# Reworking a minibinder against a Roadblock/LC7 domain

The surface this binder covers is an exposed β-strand, a neighboring helix and the loop between them, on a Roadblock/LC7 domain-containing protein from a Calditrichota bacterium. Every structure and every shift in binding described here comes from computation, not experiment.

Target: MIRQFFLQVIEQKGTEAIGIFSHDGKMLDNWLASGSSDNVLKDLGETFLHIYSVLSRPDMAELKEIQISFDKGMVFARASERFYLLVIQRHNANPNLIRMAANCGIHELENHRKGQRMIRKLPEQSLSKKHFNELDEVEKIMLDHIMR

Starting binder, 69 residues: MNKLEKFVKDFIKALKELFPDWDIEKMKPSYYFEEKDGKRYLIVIFEVYLKKDNGATMYMYVEYKFKID

Predicted structure:
Amino acid sequence: MIRQFFLQVIEQKGTEAIGIFSHDGKMLDNWLASGSSDNVLKDLGETFLHIYSVLSRPDMAELKEIQISFDKGMVFARASERFYLLVIQRHNANPNLIRMAANCGIHELENHRKGQRMIRKLPEQSLSKKHFNELDEVEKIMLDHIMR
Amino acid sequence: MNKLEKFVKDFIKALKELFPDWDIEKMKPSYYFEEKDGKRYLIVIFEVYLKKDNGATMYMYVEYKFKID
Repeated sequence: MIRQFFLQVIEQKGTEAIGIFSHDGKMLDNWLASGSSDNVLKDLGETFLHIYSVLSRPDMAELKEIQISFDKGMVFARASERFYLLVIQRHNANPNLIRMAANCGIHELENHRKGQRMIRKLPEQSLSKKHFNELDEVEKIMLDHIMR
Repeated sequence: MNKLEKFVKDFIKALKELFPDWDIEKMKPSYYFEEKDGKRYLIVIFEVYLKKDNGATMYMYVEYKFKID
């Protein structure tokens, strides 16, 4: 699924990992540049679920997109109705190009029969609160991935 | 406008809850209107620059979408 819809993201310089998650934080699919463990994506998936829950407002605003950039790398996150995407990038990635490519991939996924079939099977779920070491956790996970 | 001001204040409060050890150095709010399929939307964007006591920096881009009647 990721190789079909996010090839343009995969081909961008600096892309390290891509994950698709249901709104309960379960990883549905992933791609890893080095073929290493998906533990970083799972940890970031749970962390971004919390970030979405804190930043989300019940008062009619839809939180669509978050991009967080650190000295060593960045994470792009975009929520759709029943899933969210994470893209992990090195500091040498162009954040605007990755954002544009990721948004194109999401659009293709949402308009493709295979993607729509996957989306219809996903539960609607409220974002949940978790215990947090919020920013330090994101940075640590990113650094552990990049430093390997 | 009173509603938008409250939203900005609530966003800042949530951001401080998420990142209690980080100082907001600068925040650039912006907005624009979008029309699609006969429906109107307000897009609100926050670009936030944060700094920690140890000199670490963080940039955040956060985008919200409001449906307008």

The binder's third strand pairs with the target strand from Glu62 to Ser69, while its first helix lies against target Ile51, Val54, Leu55 and the following loop. Each variant is built on the running best and compared with it. Substitutions always refer to the binder.

## Y61F/K65N

Y61F/K65N leaves predicted binding essentially unchanged. Both positions are on the binder's third strand. Phe61 keeps the backbone hydrogen bond to target Gln67 and the contact with Arg99, but no longer reaches target Glu65. Asn65 reproduces the lysine's contacts with target Glu62 and Lys64. The binder shifts, yet strand pairing uses main-chain atoms, which may explain the tolerance. The starting design remains the running best.

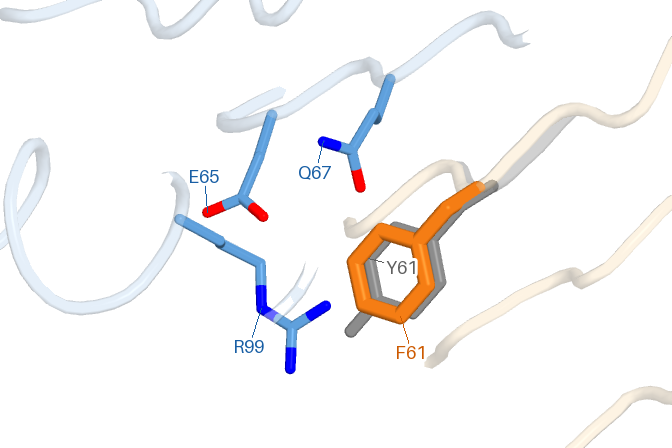
Y61F near target Glu65, Gln67 and Arg99, with the old side chain gray, the new one orange and target residues blue. Each close-up shows one of several predicted models, with close polar atoms joined by dashes; the discussion ignores those that don't recur across predictions.

## A14P/L18F/Y64F

With A14P/L18F/Y64F, the modelled interface deteriorates sharply. The binder moves, and Phe18 on its helix trades target Leu55 for His50. Pro14 adds contact with Leu55, but proline lacks the amide hydrogen a helix needs. On the strand, Phe64 loses the hydrogen bond that tyrosine made to the Leu55 backbone. Helix strain and the missing bond are both plausible causes, and this variant cannot separate them.

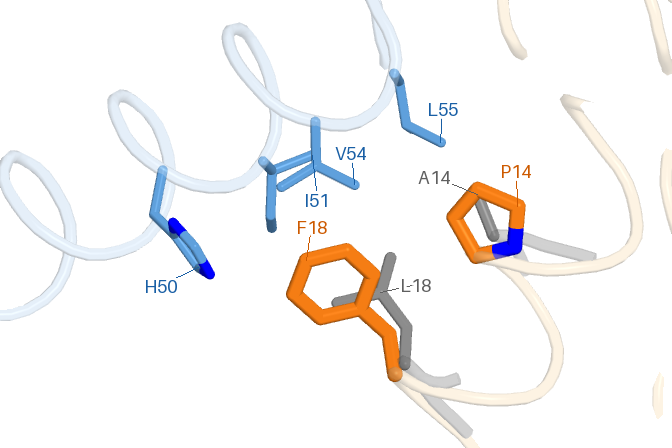
L18F and A14P by target His50, Ile51, Val54 and Leu55, with the old binder laid onto the new pose.

## L18F/F19H

L18F/F19H is predicted to impair binding severely. Phe18 keeps the leucine's partners and adds target His50 and Leu135. His19, in the loop after the helix, also meets Leu135, where phenylalanine had no stable contact. The binder shifts, however, separating its Ala14 from target Val54 and its Thr57 from target Asp71. Extra contacts may be worth little if they displace existing ones.

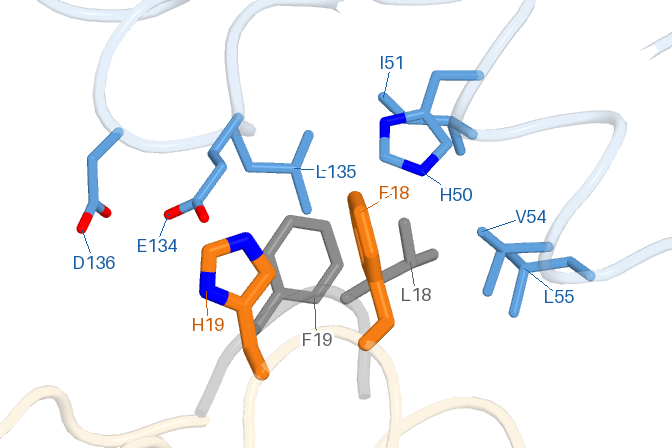
L18F and F19H beside target His50, Ile51, Val54, Leu55 and Leu135.

## E17D/F66Y

E17D/F66Y performs on a par with the running best in silico. Glu17 on the helix only grazes target Val54, so shortening it sacrifices little. At the strand's end, Tyr66 preserves the ring contact with target Ala61 and adds target Met60, while binder Asp10 gains a backbone hydrogen bond with target Arg57. The pair is not kept.

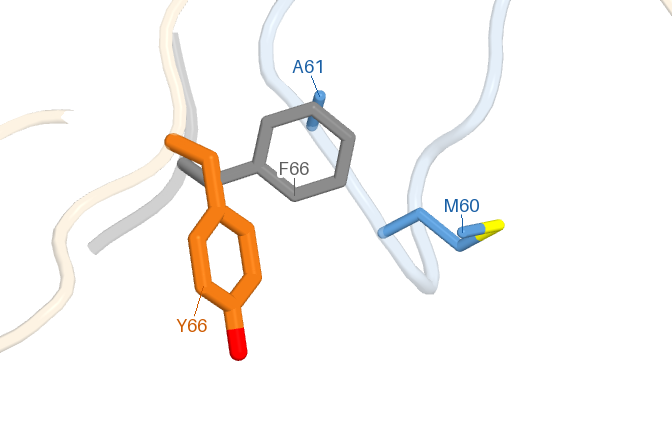
F66Y against target Met60 and Ala61.

## F19R/M58W

The modelled interface deteriorates badly with F19R/M58W. Arg19 reaches target Leu135 and forms a salt bridge with Asp136. On the strand, Trp58 retains target Phe70 but leaves Ile68 for Leu135 and Glu139. Binder Phe11 loses target Leu55, and the hydrogen bond from binder Thr57 to target Asp71 disappears. Tryptophan may be too bulky here, though replacing Phe19 could also be responsible.

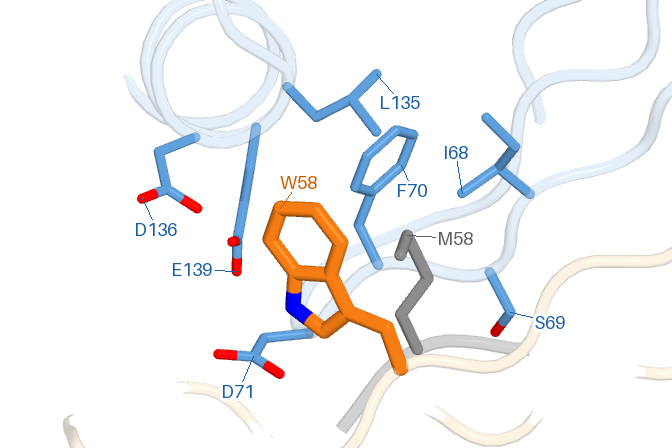
M58W among target Ile68, Phe70, Asp71, Leu135 and Glu139.

## K13E/Y61R

K13E/Y61R makes no appreciable difference to predicted binding. Helix position 13 has no lasting target contact with either charge. Arg61 preserves the backbone bond to target Gln67 and forms a salt bridge with target Glu65, but it also lies against the positively charged Arg99. Attraction and repulsion may roughly cancel, and the running best stays as it is.

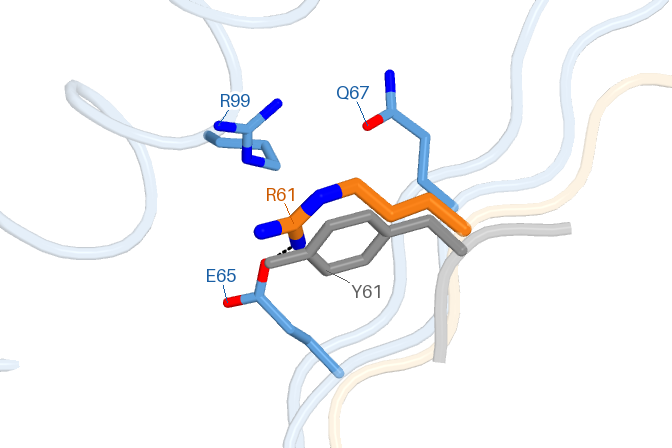
Y61R with target Glu65, Gln67 and Arg99.

## L18F/K65F

In silico, L18F/K65F holds level with the running best. Phe18 again exchanges target Leu55 for His50, and Phe65 keeps the lysine's contacts with target Glu62 and Lys64. Binder Ala14, Thr57 and Met58 lose target Val54, Asp71 and Phe70, respectively, so the contacts do not explain the even result. It does suggest that L18F alone is not enough to cause the earlier large losses.

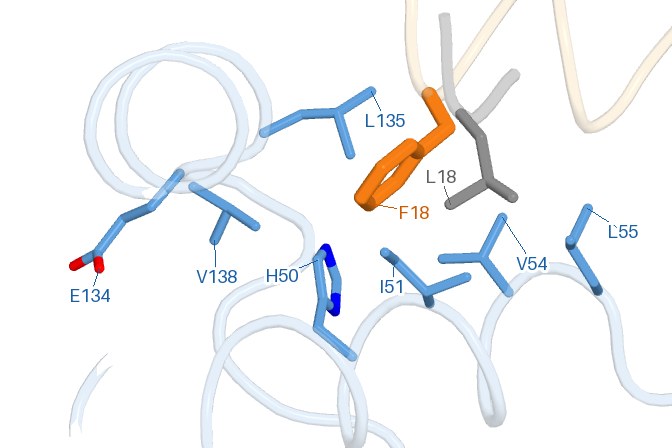
L18F near target His50, Ile51, Val54 and Leu55.

## E17L/L18F/E63Q

E17L/L18F/E63Q underperforms in silico. Gln63 removes a negative charge from beside target Glu65 while preserving strand pairing, which looks helpful. But the binder repositions: Leu17 and Phe18 meet target Met142, binder Ala14 meets Ile146, and the hydrogen bond to target Asp71 is lost. A more hydrophobic helix may be drawn toward a different patch, masking any benefit on the strand.

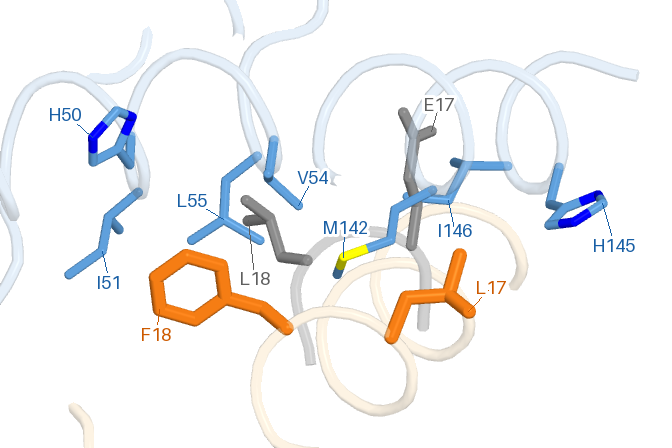
L18F and E17L with target His50, Ile51, Val54, Met142 and Ile146.

## E63K/K65E

E63K/K65E is predicted to improve binding. Binder Glu63 sat beside target Glu65, acid against acid, and Lys63 turns that into a salt bridge while keeping the backbone bonds. The binder's new Glu65 lies against target Lys64, although it is also near the acidic Glu62. Binder Lys3 gains contact with target Met60, and the hydrogen bond to Asp71 drops out.

Better charge matching along the paired strands is the likely explanation, but neither substitution is tested alone. Both are carried forward in the new running best.

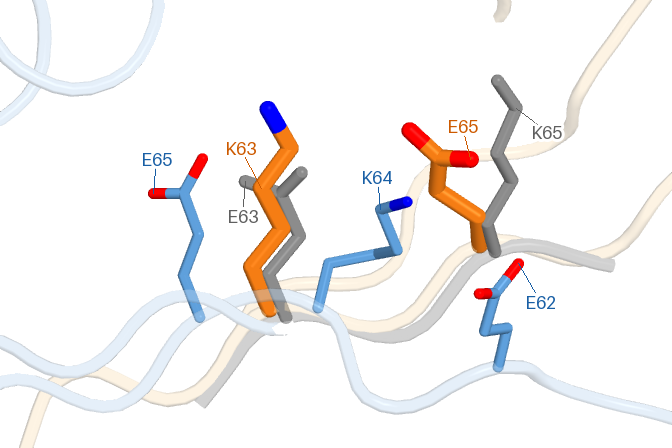
E63K and K65E opposite target Glu62, Lys64 and Glu65.

## A56V/M58D/E65A

A56V/M58D/E65A underperforms drastically in silico, and the binder can no longer be placed reliably on the target. In the running best, Ala56 has no stable contact, Met58 rests on target Ile68, and binder Glu65 adjoins target Lys64. Aspartate at 58 would put a charge against a hydrophobic surface and is a poor strand former. That makes it the leading suspect, though there are no dependable new contacts to check.

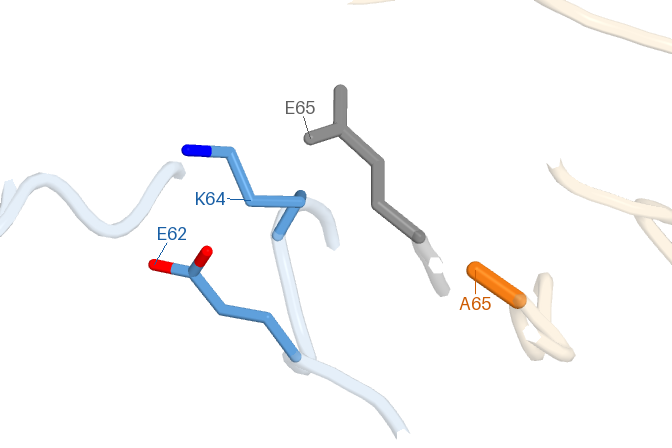
E65A near target Glu62 and Lys64, with the variant laid onto the earlier design's pose.

## L18A/W22Y

Predicted binding holds steady with L18A/W22Y. Ala18 gives up target Ile51 and Leu55, retaining only Val54. In the loop, Tyr22 hydrogen-bonds to target Glu139, where tryptophan made only glancing contacts nearby, and binder Asp10 gains a salt bridge with target Arg57. These polar gains may offset the lost packing, or Leu18 may matter less than it appears to. Neither substitution is kept.

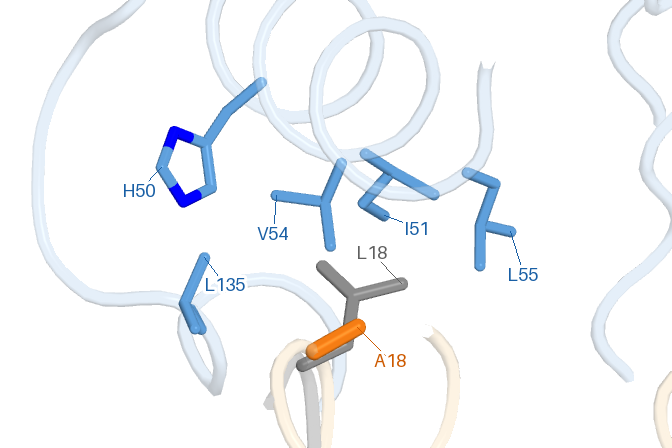
L18A facing target Ile51, Val54 and Leu55.

## L15V/Y61R/V62T

The modelled interface improves with L15V/Y61R/V62T. Arg61 again forms a salt bridge with target Glu65, now alongside binder Lys63, and still lies close to Arg99. Val15 on the helix and Thr62 on the strand touch the target only lightly, like their predecessors. Elsewhere, binder Met60 gains target Leu55, and binder Phe7 replaces Lys3 against target Met60.

Y61R was part of a neutral variant earlier, so the gain may depend on its new charged neighbors or on subtle repacking by the other substitutions. All three enter the running best.

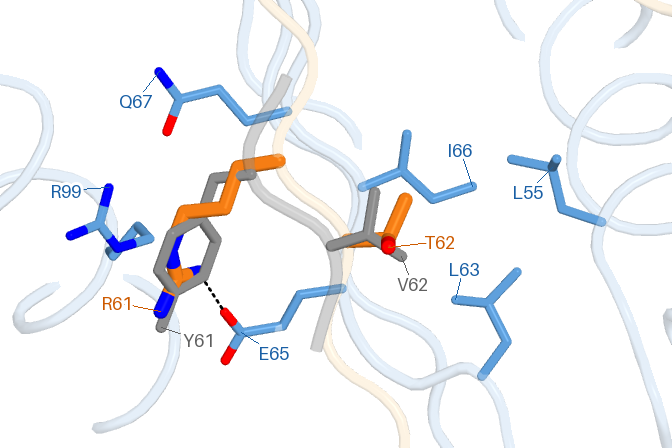
Y61R and V62T with target Leu55, Leu63, Glu65, Ile66, Gln67 and Arg99.

## D10E/D21K

D10E/D21K neither improves nor impairs predicted binding. On the helix, Glu10 keeps the backbone hydrogen bond with target Arg57 and adds a salt bridge to it. In the loop, Lys21 removes an acid from near target Asp136 but finds no lasting partner. Both look favorable, but exposed charges are screened by water and may contribute little. The running best stands.

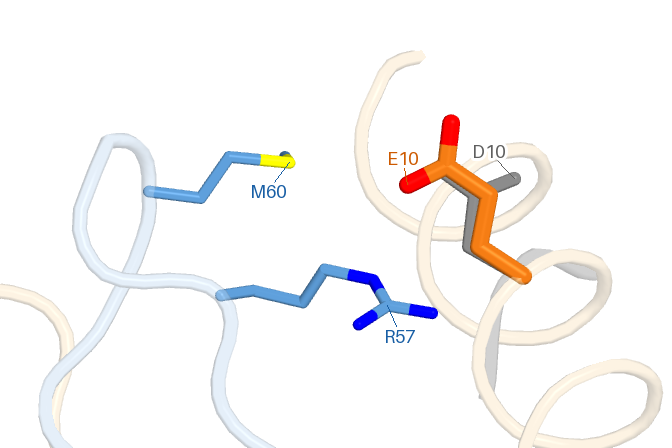
D10E beside target Arg57 and Met60.

## E17Q/E65Y/F66V

E17Q/E65Y/F66V is predicted to impair binding heavily. Gln17 leaves target Val54. Tyr65 bonds to the backbone of target Met60 instead of Glu62, and Val66 loses the phenylalanine's hold on target Met60 and Ala61. Binder Lys63 loses its salt bridge too. The end of the strand seems to slip out of register, perhaps for want of the ring at 66, although Tyr65 may contribute.

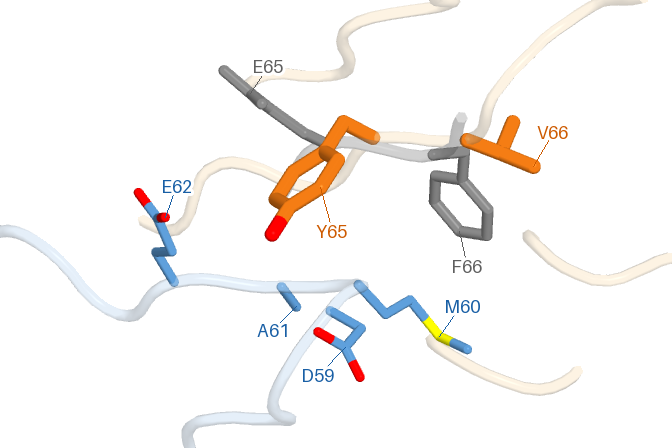
E65Y and F66V near target Met60, Ala61 and Glu62, with the old binder laid onto the new pose.

## F7I/E65F

F7I/E65F underperforms the running best in silico. Phe7 on the helix covers target Arg57, Met60 and Ala61, whereas Ile7 only brushes Met60. Binder Asp10 loses its bond with Arg57 and sits near the acidic target Asp59. Phe65 preserves strand pairing and was tolerated earlier, which points toward the lost ring at 7. Here, though, Phe65 replaces glutamate rather than lysine, so it may share the cost.

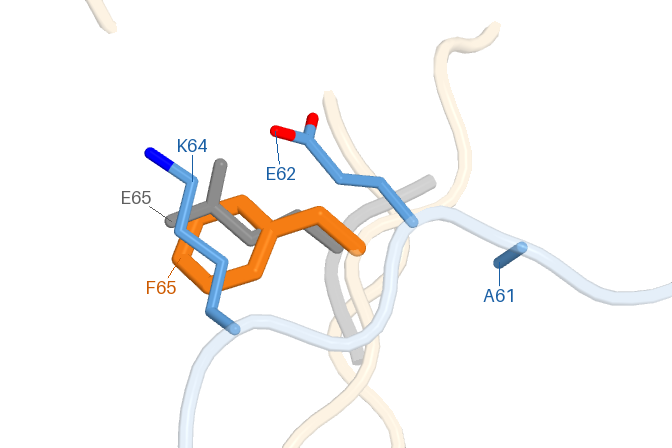
E65F with target Ala61, Glu62 and Lys64.

## A14G/D21K/W22Y

The modelled interface is about as good with A14G/D21K/W22Y as without. Lys21 forms salt bridges with target Glu134 and Asp136, and Tyr22 again hydrogen-bonds to Glu139. Meanwhile Gly14 loses the methyl group that rested on target Val54, and glycine tends to destabilize helices. The effects may cancel or may all be small. None of these is adopted.

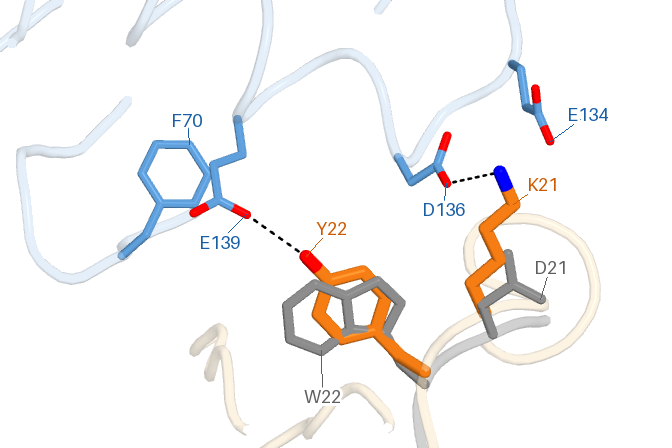
W22Y and D21K near target Phe70, Glu134, Asp136 and Glu139.

## D21K/F46I

D21K/F46I matches the running best in silico and is not kept. This time Lys21 has no stable partner, so its salt bridges appear unreliable. Position 46, on the second strand, stays clear of the target with either side chain. Binder Phe7 loses target Ala61 without an evident penalty.

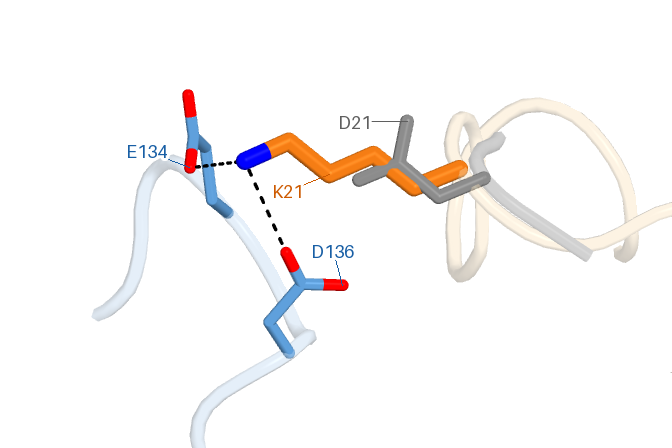
D21K with target Glu134 and Asp136.

## F11V/M60L

With F11V/M60L, predicted binding stays about where it was. Val11 on the helix no longer reaches target Leu55 and only skims Arg57. Leu60 on the strand keeps target Ile68 but also loses Leu55. The contacts do not explain the tolerance, though both replacements remain hydrophobic. The running best is unchanged.

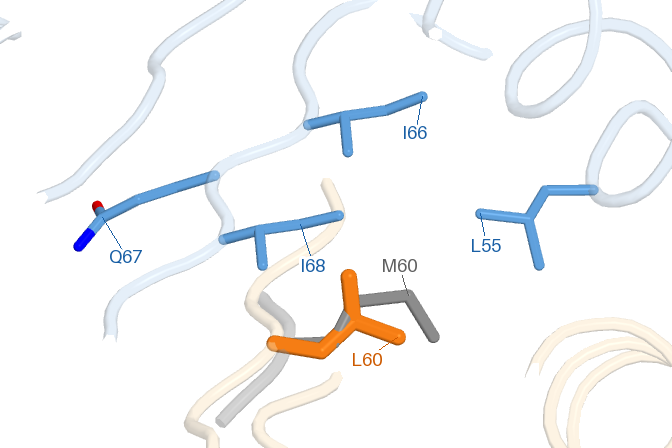
M60L near target Leu55, Ile66, Gln67 and Ile68.

## The final design

The best design overall carries L15V/Y61R/V62T/E63K/K65E. It far outperforms the starting binder in silico, and its interface is predicted with confidence.

Final binder: MNKLEKFVKDFIKAVKELFPDWDIEKMKPSYYFEEKDGKRYLIVIFEVYLKKDNGATMYMRTKYEFKID

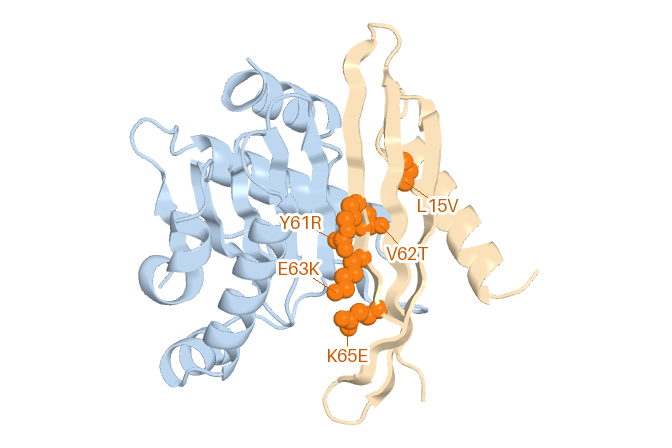
The final complex, with the target pale blue, the binder pale orange and side chains that differ from the start as orange spheres.

## What this target wants from a binder

The predictions favor a binder strand paired in register with target Glu62 through Ser69, using backbone bonds from binder positions 59, 61, 63 and 65. Lysine at 63 and arginine at 61 suit target Glu65, while glutamate at 65 sits against target Lys64. These gains come from combinations, so no single residue can claim them.

Around that strand, the models favor hydrophobic cover: methionine at 58 against target Ile68 and Phe70, methionine or leucine at 60 against Ile68, and aromatic rings at 7 and 66 against target Met60 and Ala61. Tyr64 is worth keeping for its hydrogen bond to the target Leu55 backbone. Binder positions 11, 14 and 18 cover the target helix but tolerate smaller residues in the combinations tried.

The substitutions to avoid are proline at 14, tryptophan or aspartate at 58, polar replacements for Phe19, and loss of the rings at 7 or 66, although each is implicated only alongside other changes. Variants with phenylalanine at 18, or with new polar contacts from positions 10, 21 and 22, bring no predicted gain.